Mutating a nanobody against a HicA family toxin

The target is a HicA family toxin from a type II toxin-antitoxin system of a Chloroflexota bacterium.

Target sequence: MPRRPRVTGRKVAKVLEKAGFILSRTRGSHHIYRHPESGRRVTVPVHRGRIIPPGTLANILRQAGLNWEDFEGLL

Starting nanobody (VHH), 125 residues: EVQLQASGGGFVQPGGSLRLSCAASGYIGGILAMGWFRQAPGKEREFVSAIGVRLFPGTYYADSVKGRFTISRDNSKNTVYLQMNSLRAEDTATYYCAPARIYNNLADESNYDYWGQGTQVTVSS

Predicted starting complex, target first:
């Protein structure tokens, strides 16, 4: 089982931006990213200083179409 | 570390066709796109074509090659192909492939971080 990195929502947002996602809207602490070409949408919970729960991070990567190796390579 | 191998160049008459390959090996984590650039002697390297890899769907072409070149990929082989049809003398160049870890402005060579050896394409009667 690969080790899952402990990252904040801000770090995840930076990875999404490298992958071409653009912040589309903010609804409270939920930042919604959209990829203009693929149409994928990803919701990232952004709470100051909080590490995203592992299950939530896994869902974010699935929505973004990123595997763990690519996510780690973009950190 | 990633290693890229460009191949498939050769000599061809005007109007002819060639198919270039760019195979990636080693560590490919974080590579989001693969691009083709070309450089003729005494000229600046210029963008030819790029394609997103894995689940990134876009294809991109320089205006000078649109309609003549087709980029494609085989994700199972980590290989990108450039089918070059209707070749002209001005297509003569060394063709390079390179990876990008940013899926943005894929015609900008500053977004690519390894250039490997190229493959020579010569179009002459």
């Amino acid at each position: 089982m690969p080790r899952r990195p402990r990252v904040t929502g801000r770090k995840v947002a930076k990875v999404l931006e490298k992958a071409g996602f653009i912040l589309s809207r903010t609804r409270g602490s939920h930042h919604i990213y959209r990829h203009p070409e693929s149409g994928r949408r990803v919701t990232v919970p952004v709470h100051r200083g909080r590490i995203i729960p592992p299950g939530t991070l896994a869902n974010i990567l699935r929505q973004a179409g990123l595997n763990w190796e690519d996510f780690e390579g973009l950190l | 570390e990633v290693q890229l191998q460009a191949s498939g160049g050769g000599f061809v008459q005007p109007g002819g066709s060639l198919r270039l390959s760019c195979a990636a090996s080693g560590y490919i984590g974080g590579i989001l796109a693969m691009g083709w650039f070309r450089q003729a002697p005494g000229k600046e390297r210029e963008f030819v074509s790029a394609i997103g890899v894995r689940l990134f769907p876009g294809t991109y072409y320089a205006d000078s090659v649109k309609g003549r070149f087709t980029i494609s990929r085989d994700n199972s082989k980590n290989t990108v192909y450039l089918q070059m049809n209707s070749l002209r003398a001005e297509d003569t160049a060394t063709y390079y492939c390179a990876p990008a870890r940013i899926y943005n402005n894929l015609a900008d060579e500053s977004n690519y971080d390894y250039w490997g050896q190229g493959t020579q394409v010569t179009v002459s009667s």

The site on the target comprises the end of a helix and its adjoining loop (E17 to F21), a strand and loop region (H35 to R40), and a mostly helical stretch (A64 to L74). Numbering is sequential along each chain and follows no antibody scheme.

All structures and changes in binding come from computation, not from laboratory measurement. Each mutant is built from and compared with the reference, meaning the best design so far.

1. G30A adds a methyl group in CDR1, where the glycine backbone hydrogen bonds to target D70. With G30A, predicted binding weakens sharply. The mutant has no reliable placement on the target, suggesting that this position needs glycine's small size or backbone freedom. The starting design remains the reference.

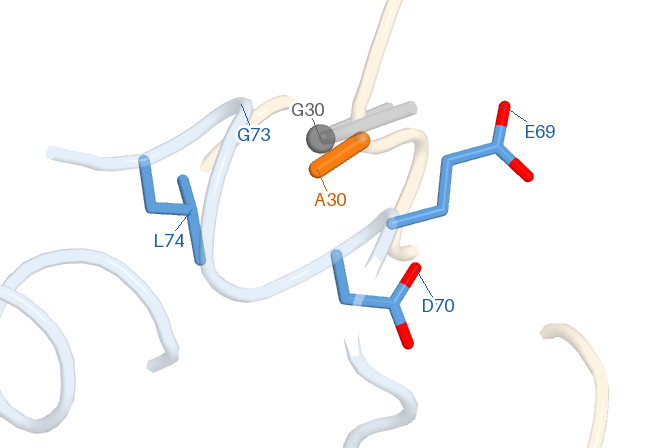
G30A near target E69, D70, G73 and L74, with the old side chain gray, the new one orange and target residues blue. Each close-up shows one of several predicted models, with close polar atoms joined by dashes; only those that persist from model to model count as bonds in the text.

2. R54K replaces a CDR2 arginine that forms a salt bridge with target D70. Carrying R54K, the nanobody is predicted to bind better than the reference. Lysine keeps the salt bridge and also packs against D70, so its slimmer tip may fit more snugly. This mutant becomes the reference.

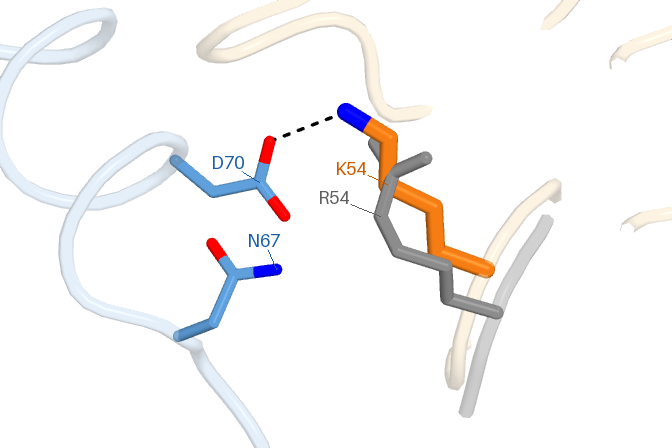
R54K beside target N67 and D70.

3. Consider L32E, at a CDR1 leucine that rests on target A19 and L74. Relative to the reference, predicted affinity is greatly lowered. No dependable complex emerges, probably because burying a carboxylate against nonpolar side chains is costly. L32 stays.

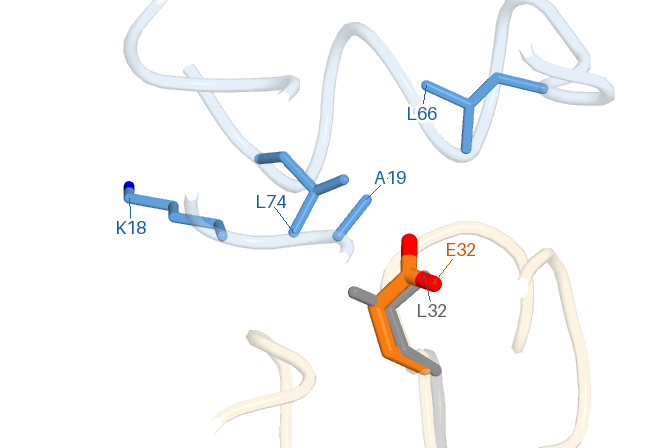
L32E laid onto the earlier design's pose, with target K18, A19, L66 and L74.

4. L55R changes a CDR2 leucine lying against target G65. With L55R, predicted binding improves. Arginine still touches G65 but brings its charge near the likewise positive target R40, so the contacts do not explain the gain. L55R joins R54K in the reference.

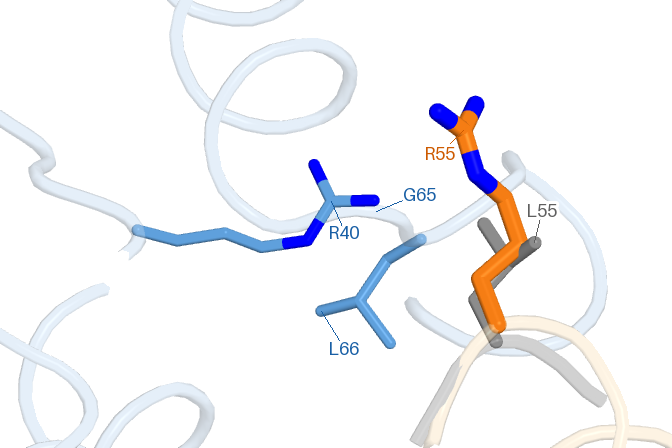
L55R near target R40, G65 and L66.

5. G58I places a branched side chain at a CDR2 glycine that only grazes target E37. Carrying G58I, the nanobody is expected to bind far worse than the reference. Its position on the target becomes uncertain, perhaps because isoleucine crowds or strains the loop. G58 is kept.

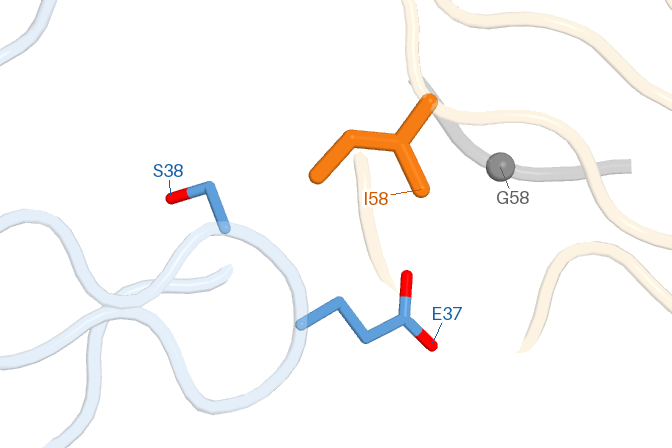
G58I beside target E37 and S38.

6. Consider I102E, at a CDR3 isoleucine that contacts target K18. Relative to the reference, predicted affinity is greatly raised. Glutamate also lies against K18 and plausibly complements its charge, although no salt bridge is modelled. Elsewhere, nanobody L32 trades target L74 for L66 and D70, and nanobody F56 gains target H35. The reference now carries R54K, L55R and I102E.

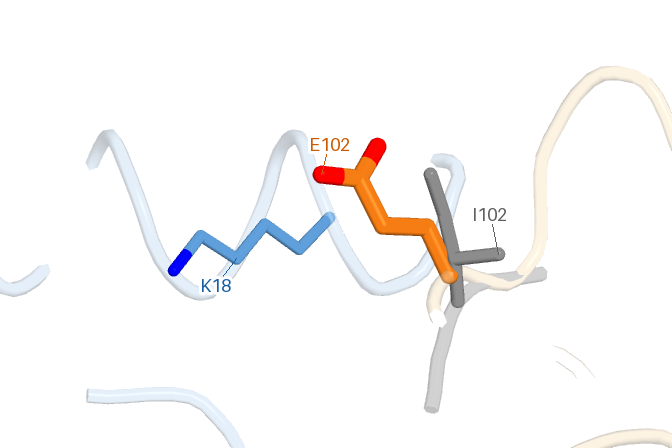
I102E beside target K18.

7. Y103S shortens a CDR3 tyrosine that packs against target A19, H35 and E37, hydrogen bonds to E37, and shares a backbone hydrogen bond with target K18. With Y103S, predicted binding weakens greatly. No convincing bound arrangement remains; serine keeps a hydroxyl but presumably lacks the ring's reach and surface. Y103 stays.

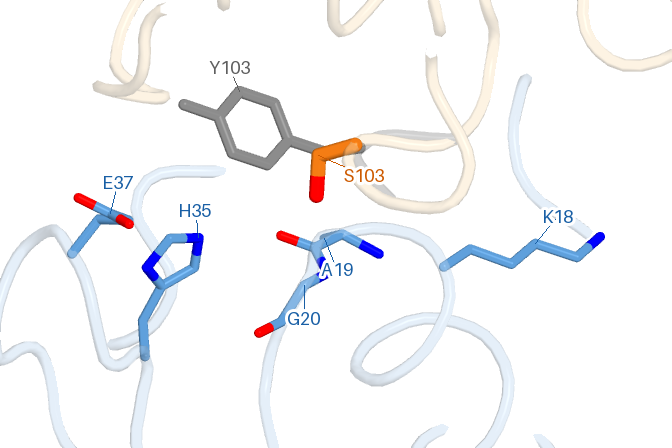
Y103S with target K18, A19, G20, H35 and E37.

8. P57V replaces a CDR2 proline seated on target E37 and S38. Carrying P57V, the nanobody is predicted to bind far worse than the reference. Valine makes no consistent contact with the target, suggesting that proline's rigid ring holds the loop against this surface. P57 is retained.

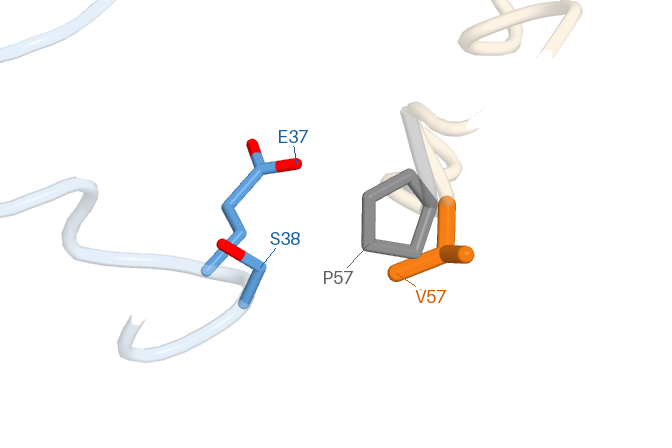
P57V beside target E37 and S38.

9. Consider G29S, at a CDR1 glycine that lightly brushes target E69, D70 and G73. Relative to the reference, computed affinity falls steeply. The complex is no longer well defined. Despite its faint contacts, glycine may permit a close approach or loop shape that serine prevents. The reference is unchanged.

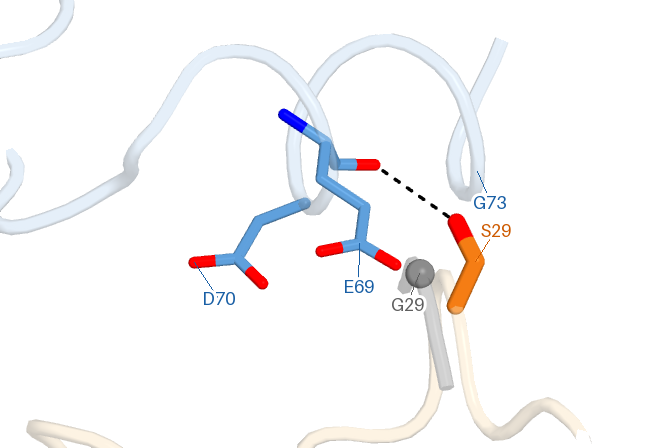
G29S near target E69, D70 and G73.

10. Y27D changes a CDR1 tyrosine that lies against target E69 and hydrogen bonds to its backbone. With Y27D, predicted binding weakens severely. The nanobody cannot be placed reliably, probably because aspartate gives up the ring and brings negative charge toward an acidic helix. Y27 stays.

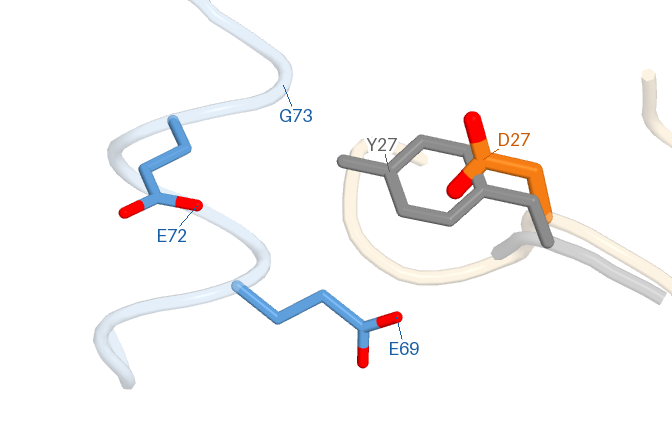
Y27D laid onto the earlier design's pose, with target E69, E72 and G73.

11. R55K alters the CDR2 arginine that touches target G65 and sits near target R40. Carrying R55K, the nanobody is predicted to bind about as well as the reference. Lysine has the same neighbours and charge, so arginine's guanidinium group appears dispensable. The reference keeps R55.

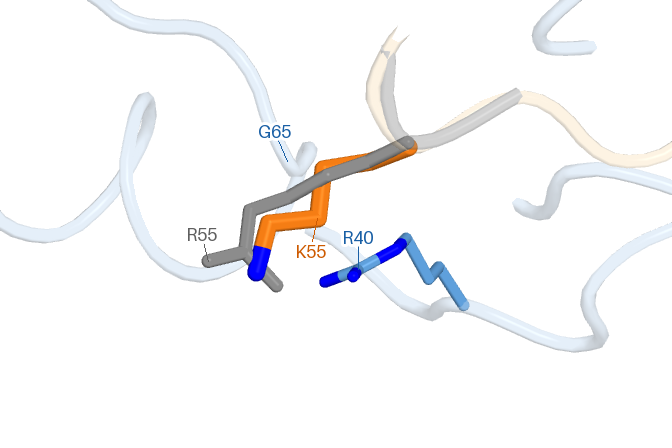
R55K near target R40 and G65.

12. Consider F56L, at a CDR2 phenylalanine nestled against target A19, H35 and L66. Relative to the reference, predicted affinity is much lower. No trustworthy binding mode is found. Leucine is also hydrophobic, so this patch seems to require the size or flat face of the ring. F56 is kept.

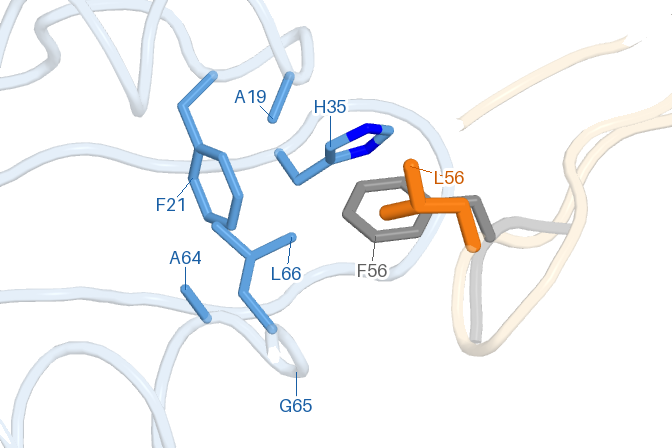
F56L among target A19, F21, H35, A64, G65 and L66.

13. E102W replaces the CDR3 glutamate lying against target K18. With E102W, modelled binding weakens sharply. Tryptophan still touches K18, as both isoleucine and glutamate do, which suggests that glutamate's advantage comes from its charge more than its packing. E102 stays.

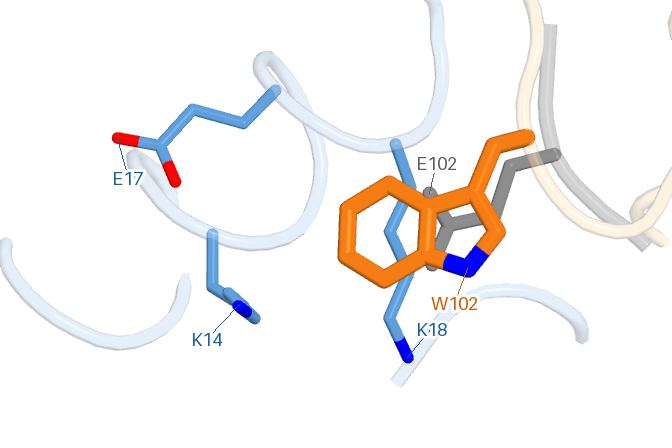
E102W near target K14, E17 and K18.

14. R55Q removes the charge from the CDR2 position beside target G65 and R40. Carrying R55Q, the nanobody is expected to bind worse than the reference. Glutamine keeps the G65 contact and ends the pairing of like charges, so local contacts again offer no explanation. Since arginine beats leucine and glutamine, and lysine matches it, longer-range attraction to the site's acidic residues may contribute. R55 is retained.

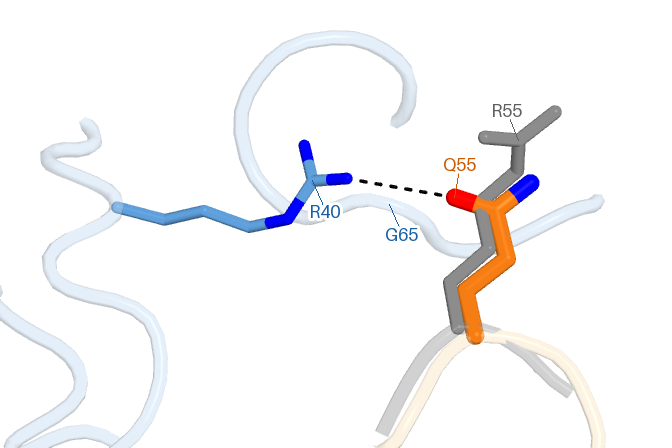
R55Q near target R40 and G65.

15. Consider N104W, at a CDR3 asparagine that hydrogen bonds to the backbone of target E17. Relative to the reference, predicted affinity drops greatly. The bound orientation becomes unclear; the bulky indole probably cannot fit where the small amide makes its bond. N104 stays.

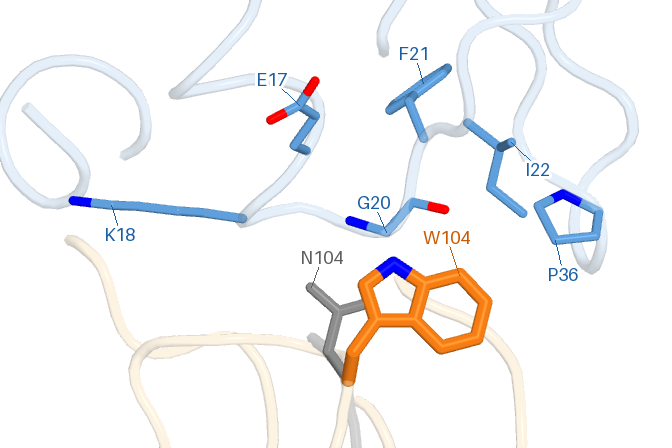
N104W with target E17, K18, G20, F21, I22 and P36.

16. Y103M replaces the CDR3 tyrosine that covers target A19, H35 and E37 and hydrogen bonds to E37 and the K18 backbone. With Y103M, predicted binding weakens severely. No reliable complex results. Neither methionine's nonpolar bulk nor serine's hydroxyl suffices, so the position may need ring and hydroxyl together. Y103 is kept.

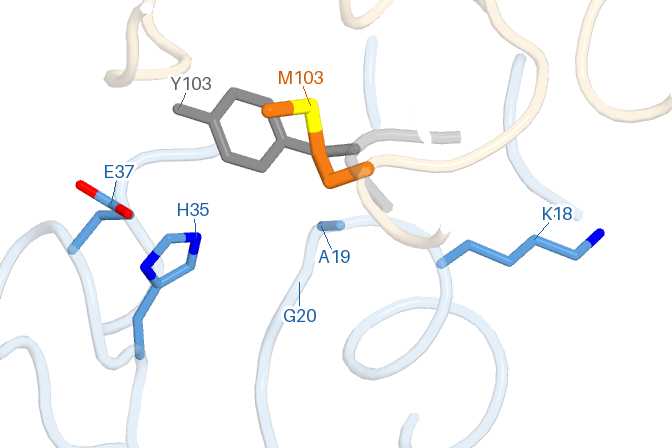
Y103M with target K18, A19, G20, H35 and E37.

17. G58E puts a carboxylate at the CDR2 glycine that skims target E37. Carrying G58E, the nanobody is predicted to bind far worse than the reference. Glutamate presses against the similarly charged E37, while nanobody F56 loses target A19 and nanobody P57 loses target E37 and S38. Repulsion may contribute, but uncharged isoleucine also fares badly, pointing to a need for glycine's size or flexibility. G58 stays.

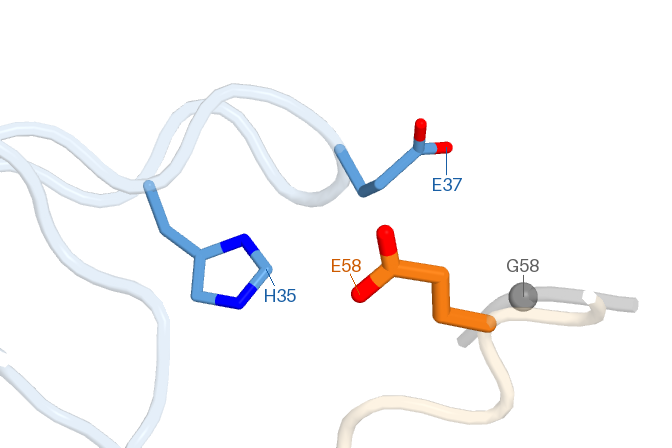
G58E beside target H35 and E37.

The best design overall is mutant 6, which carries R54K, L55R and I102E. It is predicted to bind far better than the starting nanobody, and its interface is modelled with confidence.

Final sequence: EVQLQASGGGFVQPGGSLRLSCAASGYIGGILAMGWFRQAPGKEREFVSAIGVKRFPGTYYADSVKGRFTISRDNSKNTVYLQMNSLRAEDTATYYCAPAREYNNLADESNYDYWGQGTQVTVSS

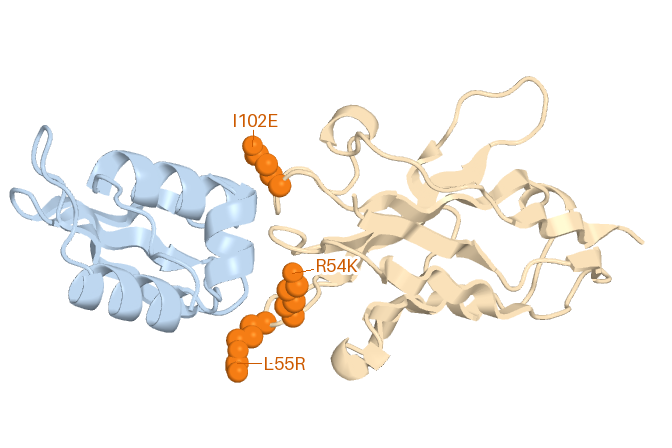
The final complex, with the target pale blue, the nanobody pale orange and the side chains changed by R54K, L55R and I102E as orange spheres.

The predictions favor a nanobody with a nonpolar and aromatic centre: L32, F56 and Y103 converge on target A19 and between them also cover H35 and L66. Around this centre, nanobody Y27 and N104 hydrogen bond to the target backbone at E69 and E17, respectively. Framework Y60 hydrogen bonds to target E37, though no mutant tests its importance. The favored charges on the nanobody are lysine at 54, facing target D70; glutamate at 102, facing target K18; and arginine or lysine at 55, over target G65.

The predictions also favor keeping nanobody G29, G30, G58 and P57, which probably let the loops fit closely. They argue against adding side chains at those glycines, removing the rings at 27, 56 or 103, placing acidic residues at 27, 32 or 58, and introducing tryptophan at 102 or 104.